Interviewer: The target is the HTH luxR-type domain-containing protein from Actinomycetes. Its sequence: MQGSSARLTEQELNVARLAREGLTNRDIGARLFISARTAEYHLRKVFTKLGIRGRAELKTALAELDSEAR
The starting binder, a minibinder of 90 residues: SRTYSLIYNGTFYFLAKVNSETGIITLLMLHKGEWVKINEAKKSKKKNTYVVDVEPARKELTIIDDDTVRLIVIDALEPTEIKTYDFKKE

A model of the two together, with the target as the first chain:
């Protein structure tokens, strides 16, 4: 289950990394040329794919993903 | 290849790098001192136009002239709001 469902798309990874750094959905949208609503849409997919509830868990989840990519 | 830049709100730096040999325009943002890829737009059937189609948003990059590449963002979650950004050759 982890292999394919754990993989983030390039867009999802960009959204996740910016959210980890504390950017709002509006600020993420300004950086990625998408709306705040679309940033939220991608972030919800990130939470589902990583099996986390929200932003508070992103630092740990992304650190584990970066370690796996090595 | 040719590089076009945009400074948004006086703060955010972006590049559009046009490679006509590969038929790709690469969008990048400056983040923490590093250029990070946002998207790669592929040449479409529409003249001088390159497309990124990542649901629910579509981005069209059009080479207007030697000095300008125009980005149009069509976002299905904001369908009445089409945003336009002009990248300028440096």
């Amino acid at each position: 289950m982890q292999g394919s469902s754990a993989r983030l798309t390039e867009q999802e990874l960009n959204v996740a990394r910016l959210a980890r750094e504390g950017l709002t959905n509006r600020d993420i949208g300004a950086r990625l040329f998408i709306s705040a609503r679309t940033a939220e849409y991608h972030l919800r997919k990130v939470f589902t794919k990583l099996g986390i509830r929200g932003r508070a868990e992103l630092k740990t989840a992304l650190a584990e993903l970066d370690s796996e990519a090595r | 290849s040719r590089t076009y830049s945009l400074i948004y709100n006086g703060t955010f730096y972006f590049l559009a790098k046009v490679n006509s040999e590969t038929g790709i325009i690469t969008l990048l943002m400056l983040h923490k001192g590093e250029w990070v890829k946002i998207n790669e737009a592929k040449k479409s059937k529409k003249k001088n136009t390159y497309v990124v189609d990542v649901e629910p948003a579509r981005k069209e990059l059009t080479i207007i002239d030697d000095d300008t590449v125009r980005l149009i963002v069509i976002d299905a979650l904001e369908p009445t709001e089409i945003k336009t950004y002009d990248f300028k050759k440096e």
Every structure here, and every rise, fall or tie in binding, is a computed estimate, not a measurement.

Interviewer: What happens with alanine in place of Lys37 and isoleucine in place of Val54?

Designer: On strand 4, Lys37 forms a salt bridge with the target's Glu10, and its backbone hydrogen-bonds to Asn14. Val54, on strand 5, lies against Gln11. Predicted binding is essentially unchanged, so the reference stays as it is. Ala37 only grazes Asn14, while Ile54 still covers Gln11. The lysine's charge contact is probably not decisive here.

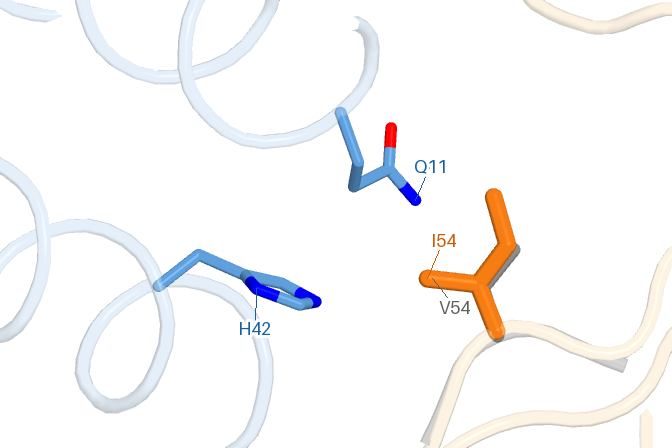
Close-up of isoleucine in place of Val54, near the target's Gln11 and His42, with the old side chain gray, the new one orange and the target's residues blue. The close-ups each come from a single predicted structure, whose polar contacts are dashed; the description keeps to bonds found in a majority of the models.

Interviewer: Next, methionine in place of both Leu6 and Phe14, with aspartate in place of Leu71. What do those residues do?

Designer: They sit on strands 1, 2 and 7, and all three touch the target's Phe33; Phe14 also reaches Arg31. The design is predicted to weaken binding severely, and the reference is kept. The model can't place this binder with confidence, so there are no new contacts to read. A charged aspartate facing an aromatic ring is a plausible culprit, but the three mutations can't be separated.

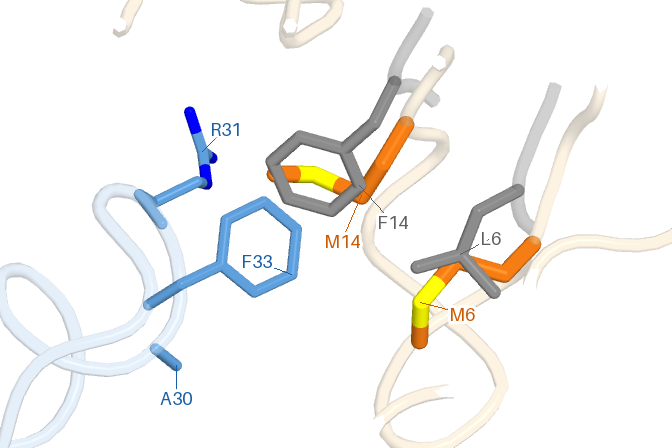
Close-up of methionine in place of Leu6 and Phe14, with the target's Ala30, Arg31 and Phe33.

Interviewer: And histidine in place of Tyr13, with methionine in place of Pro56?

Designer: Tyr13, on strand 2, has no steady contact with the target. Pro56, in a loop, touches Thr38 and Tyr41. This design outperforms the reference in silico and replaces it, so His13 and Met56 carry forward. Met56 now reaches Gln11, Glu12, Val15, Ile34, Thr38 and His42, while the binder's neighbouring Glu55 gains a salt bridge with the target's Lys45. The longer, oily methionine probably fills space that proline leaves open.

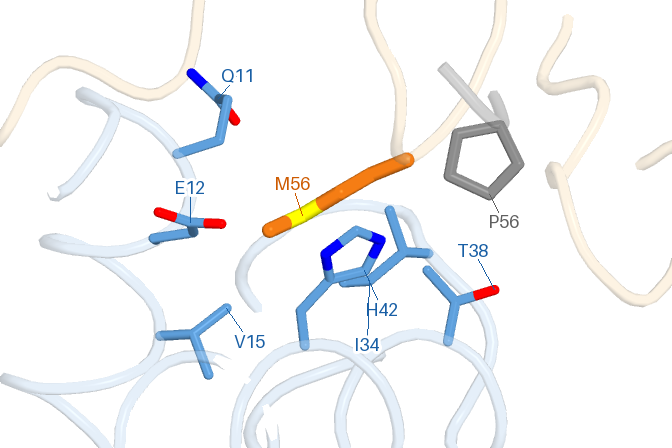
Close-up of methionine in place of Pro56, the old binder laid onto the new pose, with the target's Gln11, Glu12, Val15, Ile34, Thr38 and His42.

Interviewer: What about larger rings: tryptophan in place of Leu6 and His31, and tyrosine in place of Lys37?

Designer: In the reference, Leu6 covers Phe33. His31, on strand 3, touches Leu18 and hydrogen-bonds to Arg31, and Lys37 pairs with Glu10. The result is a predicted loss, and the reference stands. Trp6 still covers Phe33, and Trp31 spreads over Leu18, Glu21, Leu23 and Arg31. Tyr37 keeps the backbone bond to Asn14 but not the salt bridge. More contact doesn't bring better predicted binding; perhaps the bulk fits poorly, though the contacts don't settle it.

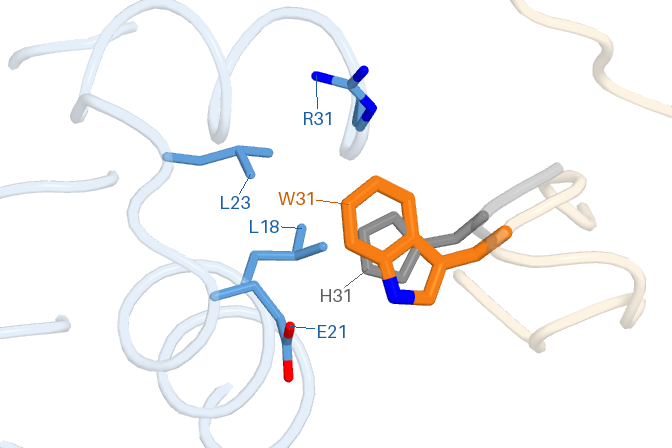
Close-up of tryptophan in place of His31, with the target's Leu18, Glu21, Leu23 and Arg31.

Interviewer: Suppose proline returns in place of Met56, with tyrosine in place of Phe14 and isoleucine in place of Thr80.

Designer: Met56 has its broad set of contacts, Phe14 touches Arg31 and Phe33, and Thr80, in a loop, has no steady contact. The design underperforms the reference in silico and is dropped. Pro56 shrinks back to Thr38 and Tyr41. Tyr14 stays on Phe33 and hydrogen-bonds to the backbone of Arg31. Losing methionine's reach is a likely cause, but Tyr14 could contribute.

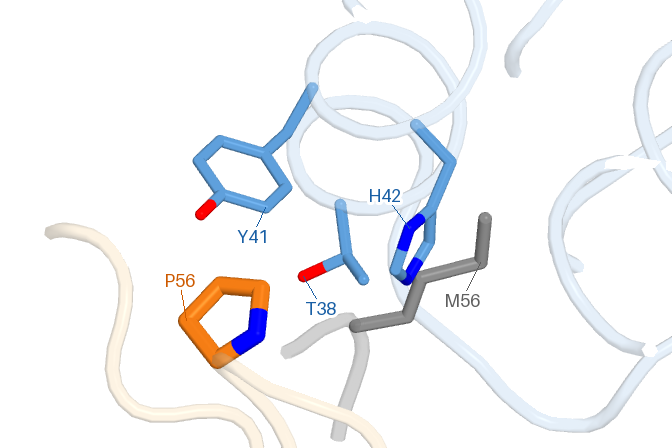
Close-up of proline in place of Met56, the old binder laid onto the new pose, with the target's Thr38, Tyr41 and His42.

Interviewer: How does glutamine in place of Leu71 fare alongside tryptophan in place of Tyr85?

Designer: Both old residues, on strands 7 and 8, lie against Phe33. Predicted binding is reduced, so neither mutation is kept. Gln71 and Trp85 both still touch Phe33, so a contact list alone doesn't explain the drop. One possibility is that polar glutamine is a poorer partner for an aromatic ring than leucine.

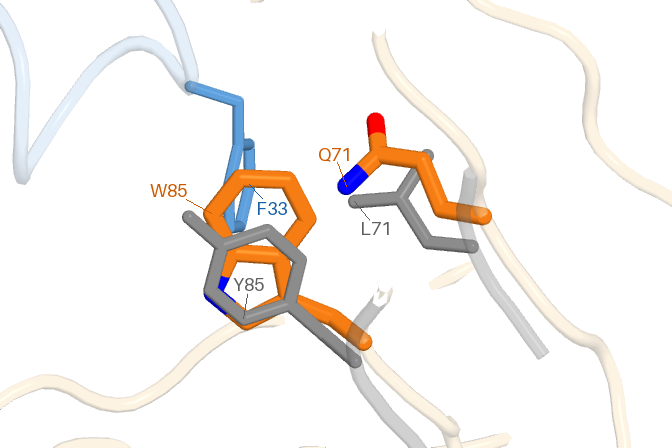
Close-up of glutamine in place of Leu71 and tryptophan in place of Tyr85, with the target's Phe33.

Interviewer: Now three together: glutamate in place of Met29, threonine in place of Met56, and threonine in place of Leu77.

Designer: Met29, on strand 3, covers Leu18, Arg31 and Leu32. Met56 has its wide footprint, and Leu77, in a loop, touches Arg37, Thr38 and Tyr41. There is a large predicted loss, and the reference holds. Glu29 gains a salt bridge with Arg31 but leaves both leucines. Thr56 keeps only Thr38 and Tyr41, and Thr77 keeps Arg37 and hydrogen-bonds to Ser35. The new polar contacts probably don't repay the lost oily surface.

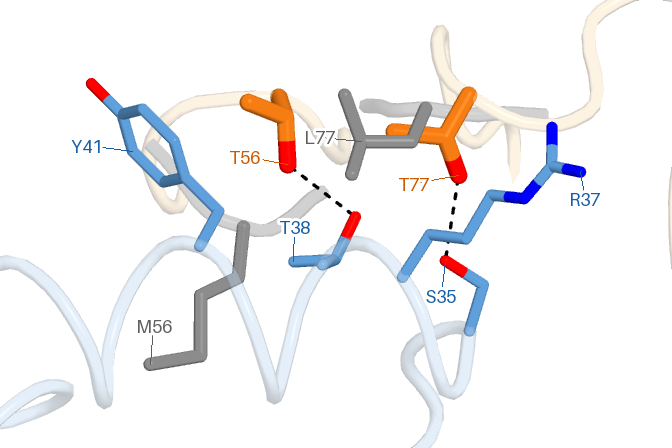
Close-up of threonine in place of Met56 and Leu77, the old binder laid onto the new pose, with the target's Ser35, Arg37, Thr38 and Tyr41.

Interviewer: What of glutamine in place of Lys32 and phenylalanine in place of Leu77?

Designer: Lys32, in a loop, makes a salt bridge with Glu21; Leu77 touches Arg37, Thr38 and Tyr41. This one ranks level with the reference, which remains in place. Gln32 replaces the salt bridge with a hydrogen bond to Glu21, and Phe77 covers the same three residues as leucine. That continuity may be why little changes.

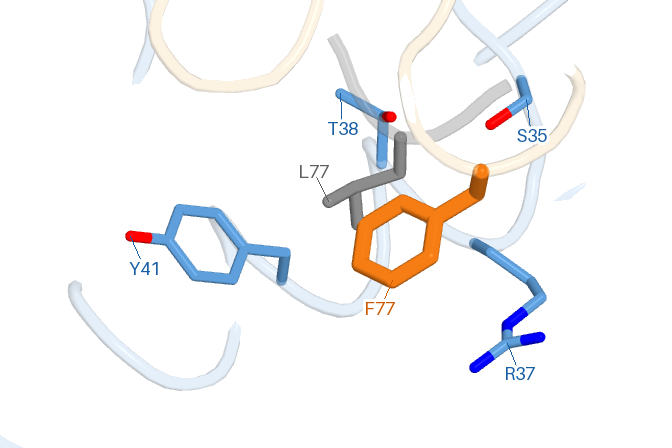
Close-up of phenylalanine in place of Leu77, with the target's Ser35, Arg37, Thr38 and Tyr41.

Interviewer: And proline in place of Asn39, glutamine in place of Glu55 and isoleucine in place of Val73?

Designer: Asn39, on strand 4, hydrogen-bonds to Gln11. Glu55, in a loop, touches His42 and pairs with the target's Lys45, though it sits near the like-charged Glu12. Val73, on strand 7, covers Phe33. The design is predicted to weaken binding drastically, and the reference is unchanged. No trustworthy pose emerges, so its contacts can't be read. Proline often disrupts strands, which makes it a suspect, but nothing isolates it.

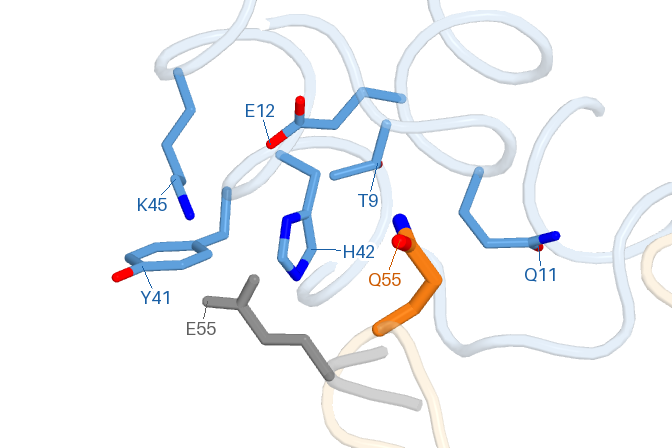
Close-up of glutamine in place of Glu55, the variant laid onto the earlier design's pose, with the target's Thr9, Gln11, Glu12, Tyr41, His42 and Lys45.

Interviewer: Then tyrosine in place of Glu55, with proline in place of Val73?

Designer: The old contacts are those just described: Glu55 with His42 and Lys45, Val73 with Phe33. In silico, the design falls far short of the reference, which stays. Again the model finds no reliable placement. Proline within strand 7 may be disruptive, but losing Glu55's charge could also matter.

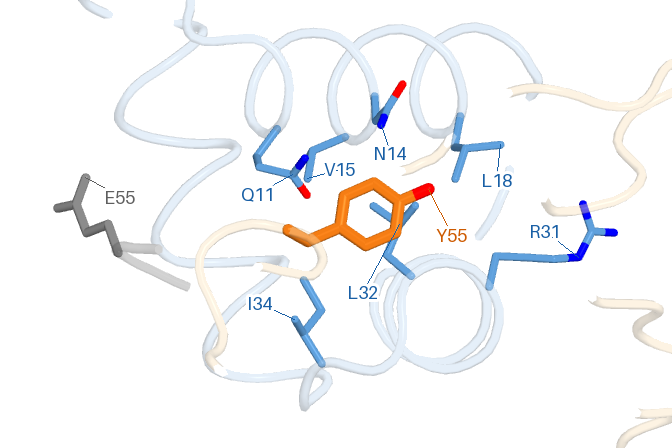
Close-up of tyrosine in place of Glu55, the variant laid onto the earlier design's pose, with the target's Gln11, Asn14, Val15, Leu18, Arg31, Leu32 and Ile34.

Interviewer: What if alanine takes the place of Phe14 and phenylalanine the place of His31?

Designer: Phe14 covers Arg31 and Phe33; His31 touches Leu18 and hydrogen-bonds to Arg31. Predicted binding comes out about even, and the reference is retained. Ala14 still meets Phe33, and Phe31 lies against Arg17, Leu18 and Glu21. The binder's Tyr8 also moves onto Arg31 and Phe33, which may make up for the bulk lost at position 14.

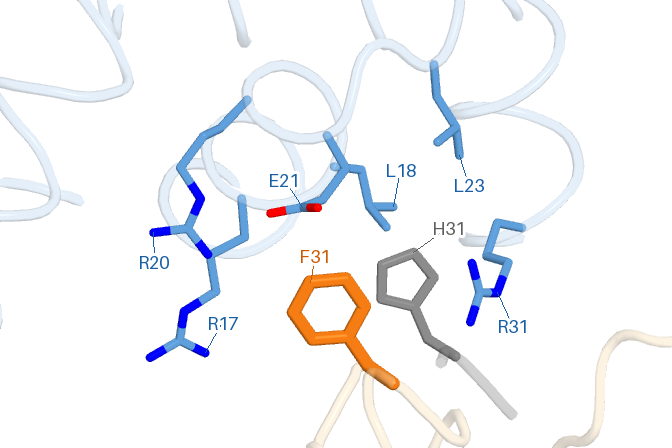
Close-up of phenylalanine in place of His31, with the target's Arg17, Leu18, Arg20, Glu21, Leu23 and Arg31.

Interviewer: Consider phenylalanine in place of Glu78 and leucine in place of Tyr85.

Designer: Glu78, in a loop, lies against Ser35 and Arg37, and Tyr85 covers Phe33. The predicted loss is large, so both mutations are discarded. The pose is too uncertain to show what replaces those contacts. Removing a negative charge beside Arg37 may hurt, but the change at Tyr85 is equally open to blame.

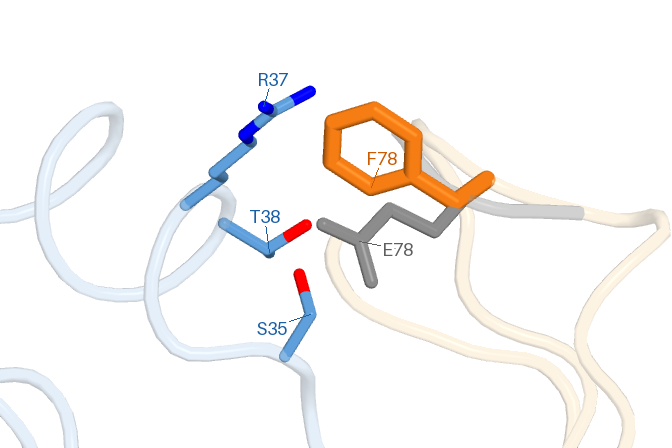
Close-up of phenylalanine in place of Glu78, with the target's Ser35, Arg37 and Thr38.

Interviewer: How about tyrosine in place of Phe14 with valine in place of Lys59?

Designer: Phe14 touches Arg31 and Phe33. Lys59, on strand 6, lies against Phe33 while its side chain hydrogen-bonds to the backbone of Leu32. The design is predicted to bind less well, and the reference carries on. Tyr14 holds Phe33 and bonds to the backbone of Arg31, but Val59 has no steady contact. Valine can't replace lysine's side-chain hydrogen bond, a likely part of the loss.

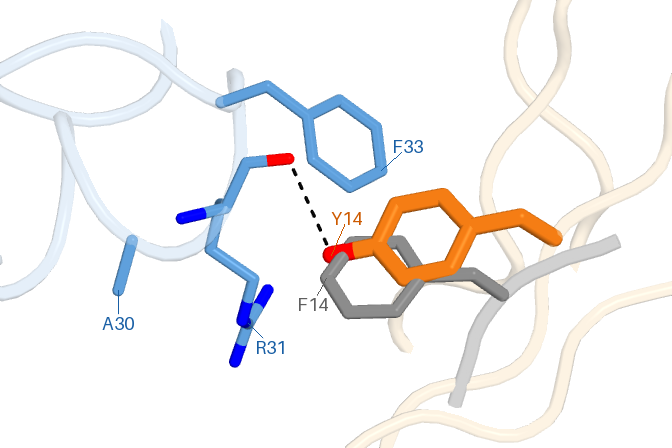
Close-up of tyrosine in place of Phe14, with the target's Ala30, Arg31 and Phe33.

Interviewer: Next, aspartate in place of His31, asparagine in place of Val54 and lysine in place of Thr80.

Designer: His31 touches Leu18 and hydrogen-bonds to Arg31, Val54 only brushes Gln11, and Thr80 makes no steady contact. Here there is a predicted gain, and all three mutations join the reference. Asp31 forms a salt bridge with the target's Arg31, despite sitting near the like-charged Glu21. Asn54 and Lys80 add no clear contacts. Opposite charges at Arg31 offer a plausible reason, though the mutations weren't tested apart.

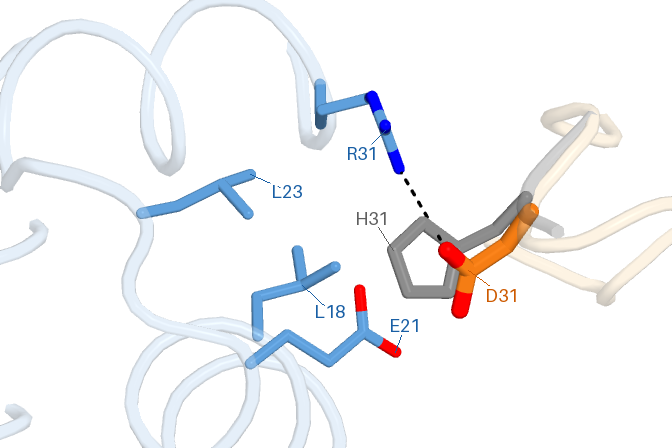
Close-up of aspartate in place of His31, with the target's Leu18, Glu21, Leu23 and Arg31.

Interviewer: What follows from histidine in place of Tyr8 and arginine in place of Glu34?

Designer: Tyr8, on strand 1, only brushes Ala30, and Glu34, on strand 4, has no steady contact. Predicted binding barely moves, and the reference is kept. Neither new residue holds the target steadily, so the small effect is unsurprising.

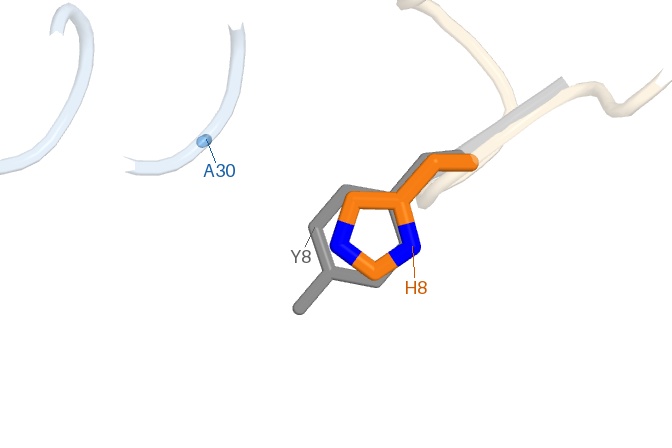
Close-up of histidine in place of Tyr8, tested with the change at Glu34, with the target's Ala30.

Interviewer: And the same histidine in place of Tyr8, but with glycine in place of Asn19?

Designer: Tyr8 has that marginal touch on Ala30, and Asn19, on strand 2, has no steady contact. In silico, it's another near tie, and the reference doesn't change. His8 still brushes Ala30 and Gly19 touches nothing steadily. Both positions probably lie at the margin of the interface.

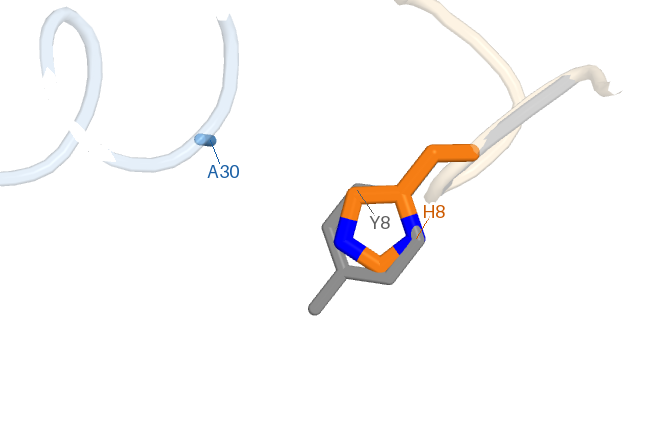
Close-up of histidine in place of Tyr8, tested with the change at Asn19, with the target's Ala30.

Interviewer: What about arginine in place of Lys59 and methionine in place of Leu77?

Designer: Lys59 covers Phe33 and bonds to the backbone of Leu32; Leu77 touches Arg37, Thr38 and Tyr41. The design is predicted to weaken binding, and the reference survives. Arg59 keeps the hydrogen bond but loses Phe33, while Met77 touches the same residues as leucine. The lost contact at Phe33 is the clearest candidate cause.

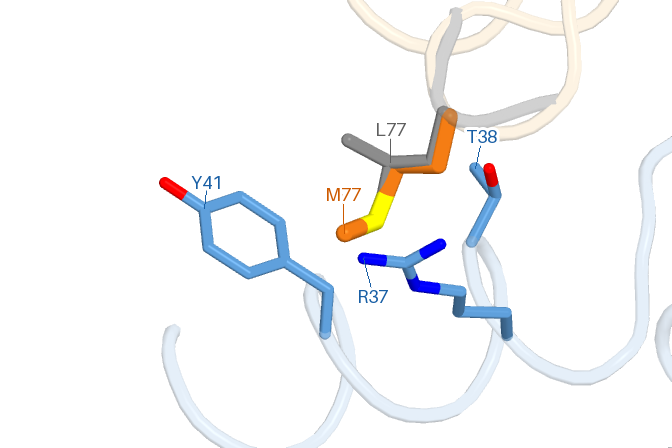
Close-up of methionine in place of Leu77, with the target's Arg37, Thr38 and Tyr41.

Interviewer: Which design is the overall best, then?

Designer: The one that introduced Asp31, Asn54 and Lys80, on top of His13 and Met56. It's predicted to bind far better than the starting design. Its sequence: SRTYSLIYNGTFHFLAKVNSETGIITLLMLDKGEWVKINEAKKSKKKNTYVVDNEMARKELTIIDDDTVRLIVIDALEPKEIKTYDFKKE

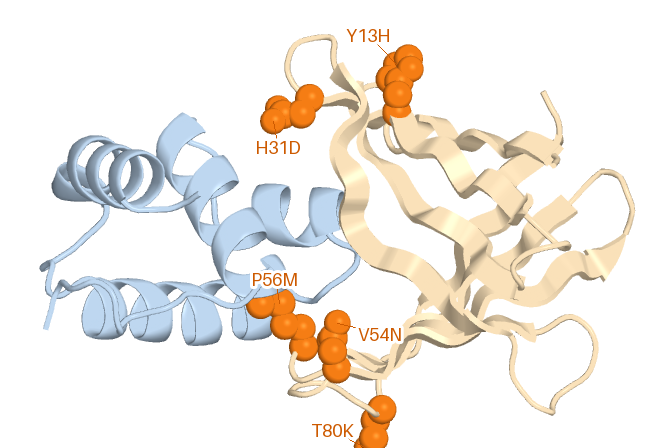
The whole final complex, with the target pale blue, the binder pale orange and the side chains that differ from the start shown as orange spheres.

Interviewer: So what does this target want from a binder?

Designer: The predictions favor an oily, partly aromatic surface around the target's Phe33, built from Leu6, Phe14, Ile38, Leu71, Val73, Tyr85 and Phe87. Most designs that alter it lose ground, always with other mutations present. Position 14 looks more forgiving, since alanine there ties when phenylalanine sits at 31.

Lys59 suits its place by combining a hydrogen bond to Leu32's backbone with cover for Phe33; designs with valine or arginine there do worse. At position 56, a long, flexible, oily side chain is favored: methionine appears in the gain, and designs with proline or threonine fall back. Position 77 also favors an oily residue. Leucine and phenylalanine both serve, while the methionine result is clouded by Arg59.

Near the target's Arg31, a negative charge at position 31 looks helpful, whereas tryptophan there appears in a losing design. Glu55 and Glu78 are best left alone, as designs that change them do much worse, though never through those mutations alone. Positions 8, 19, 34 and 37 offer more freedom, at least for the small or polar swaps that tie.

What to avoid is a charge facing Phe33, proline within the strands, and trading broad oily contact for a single polar bond.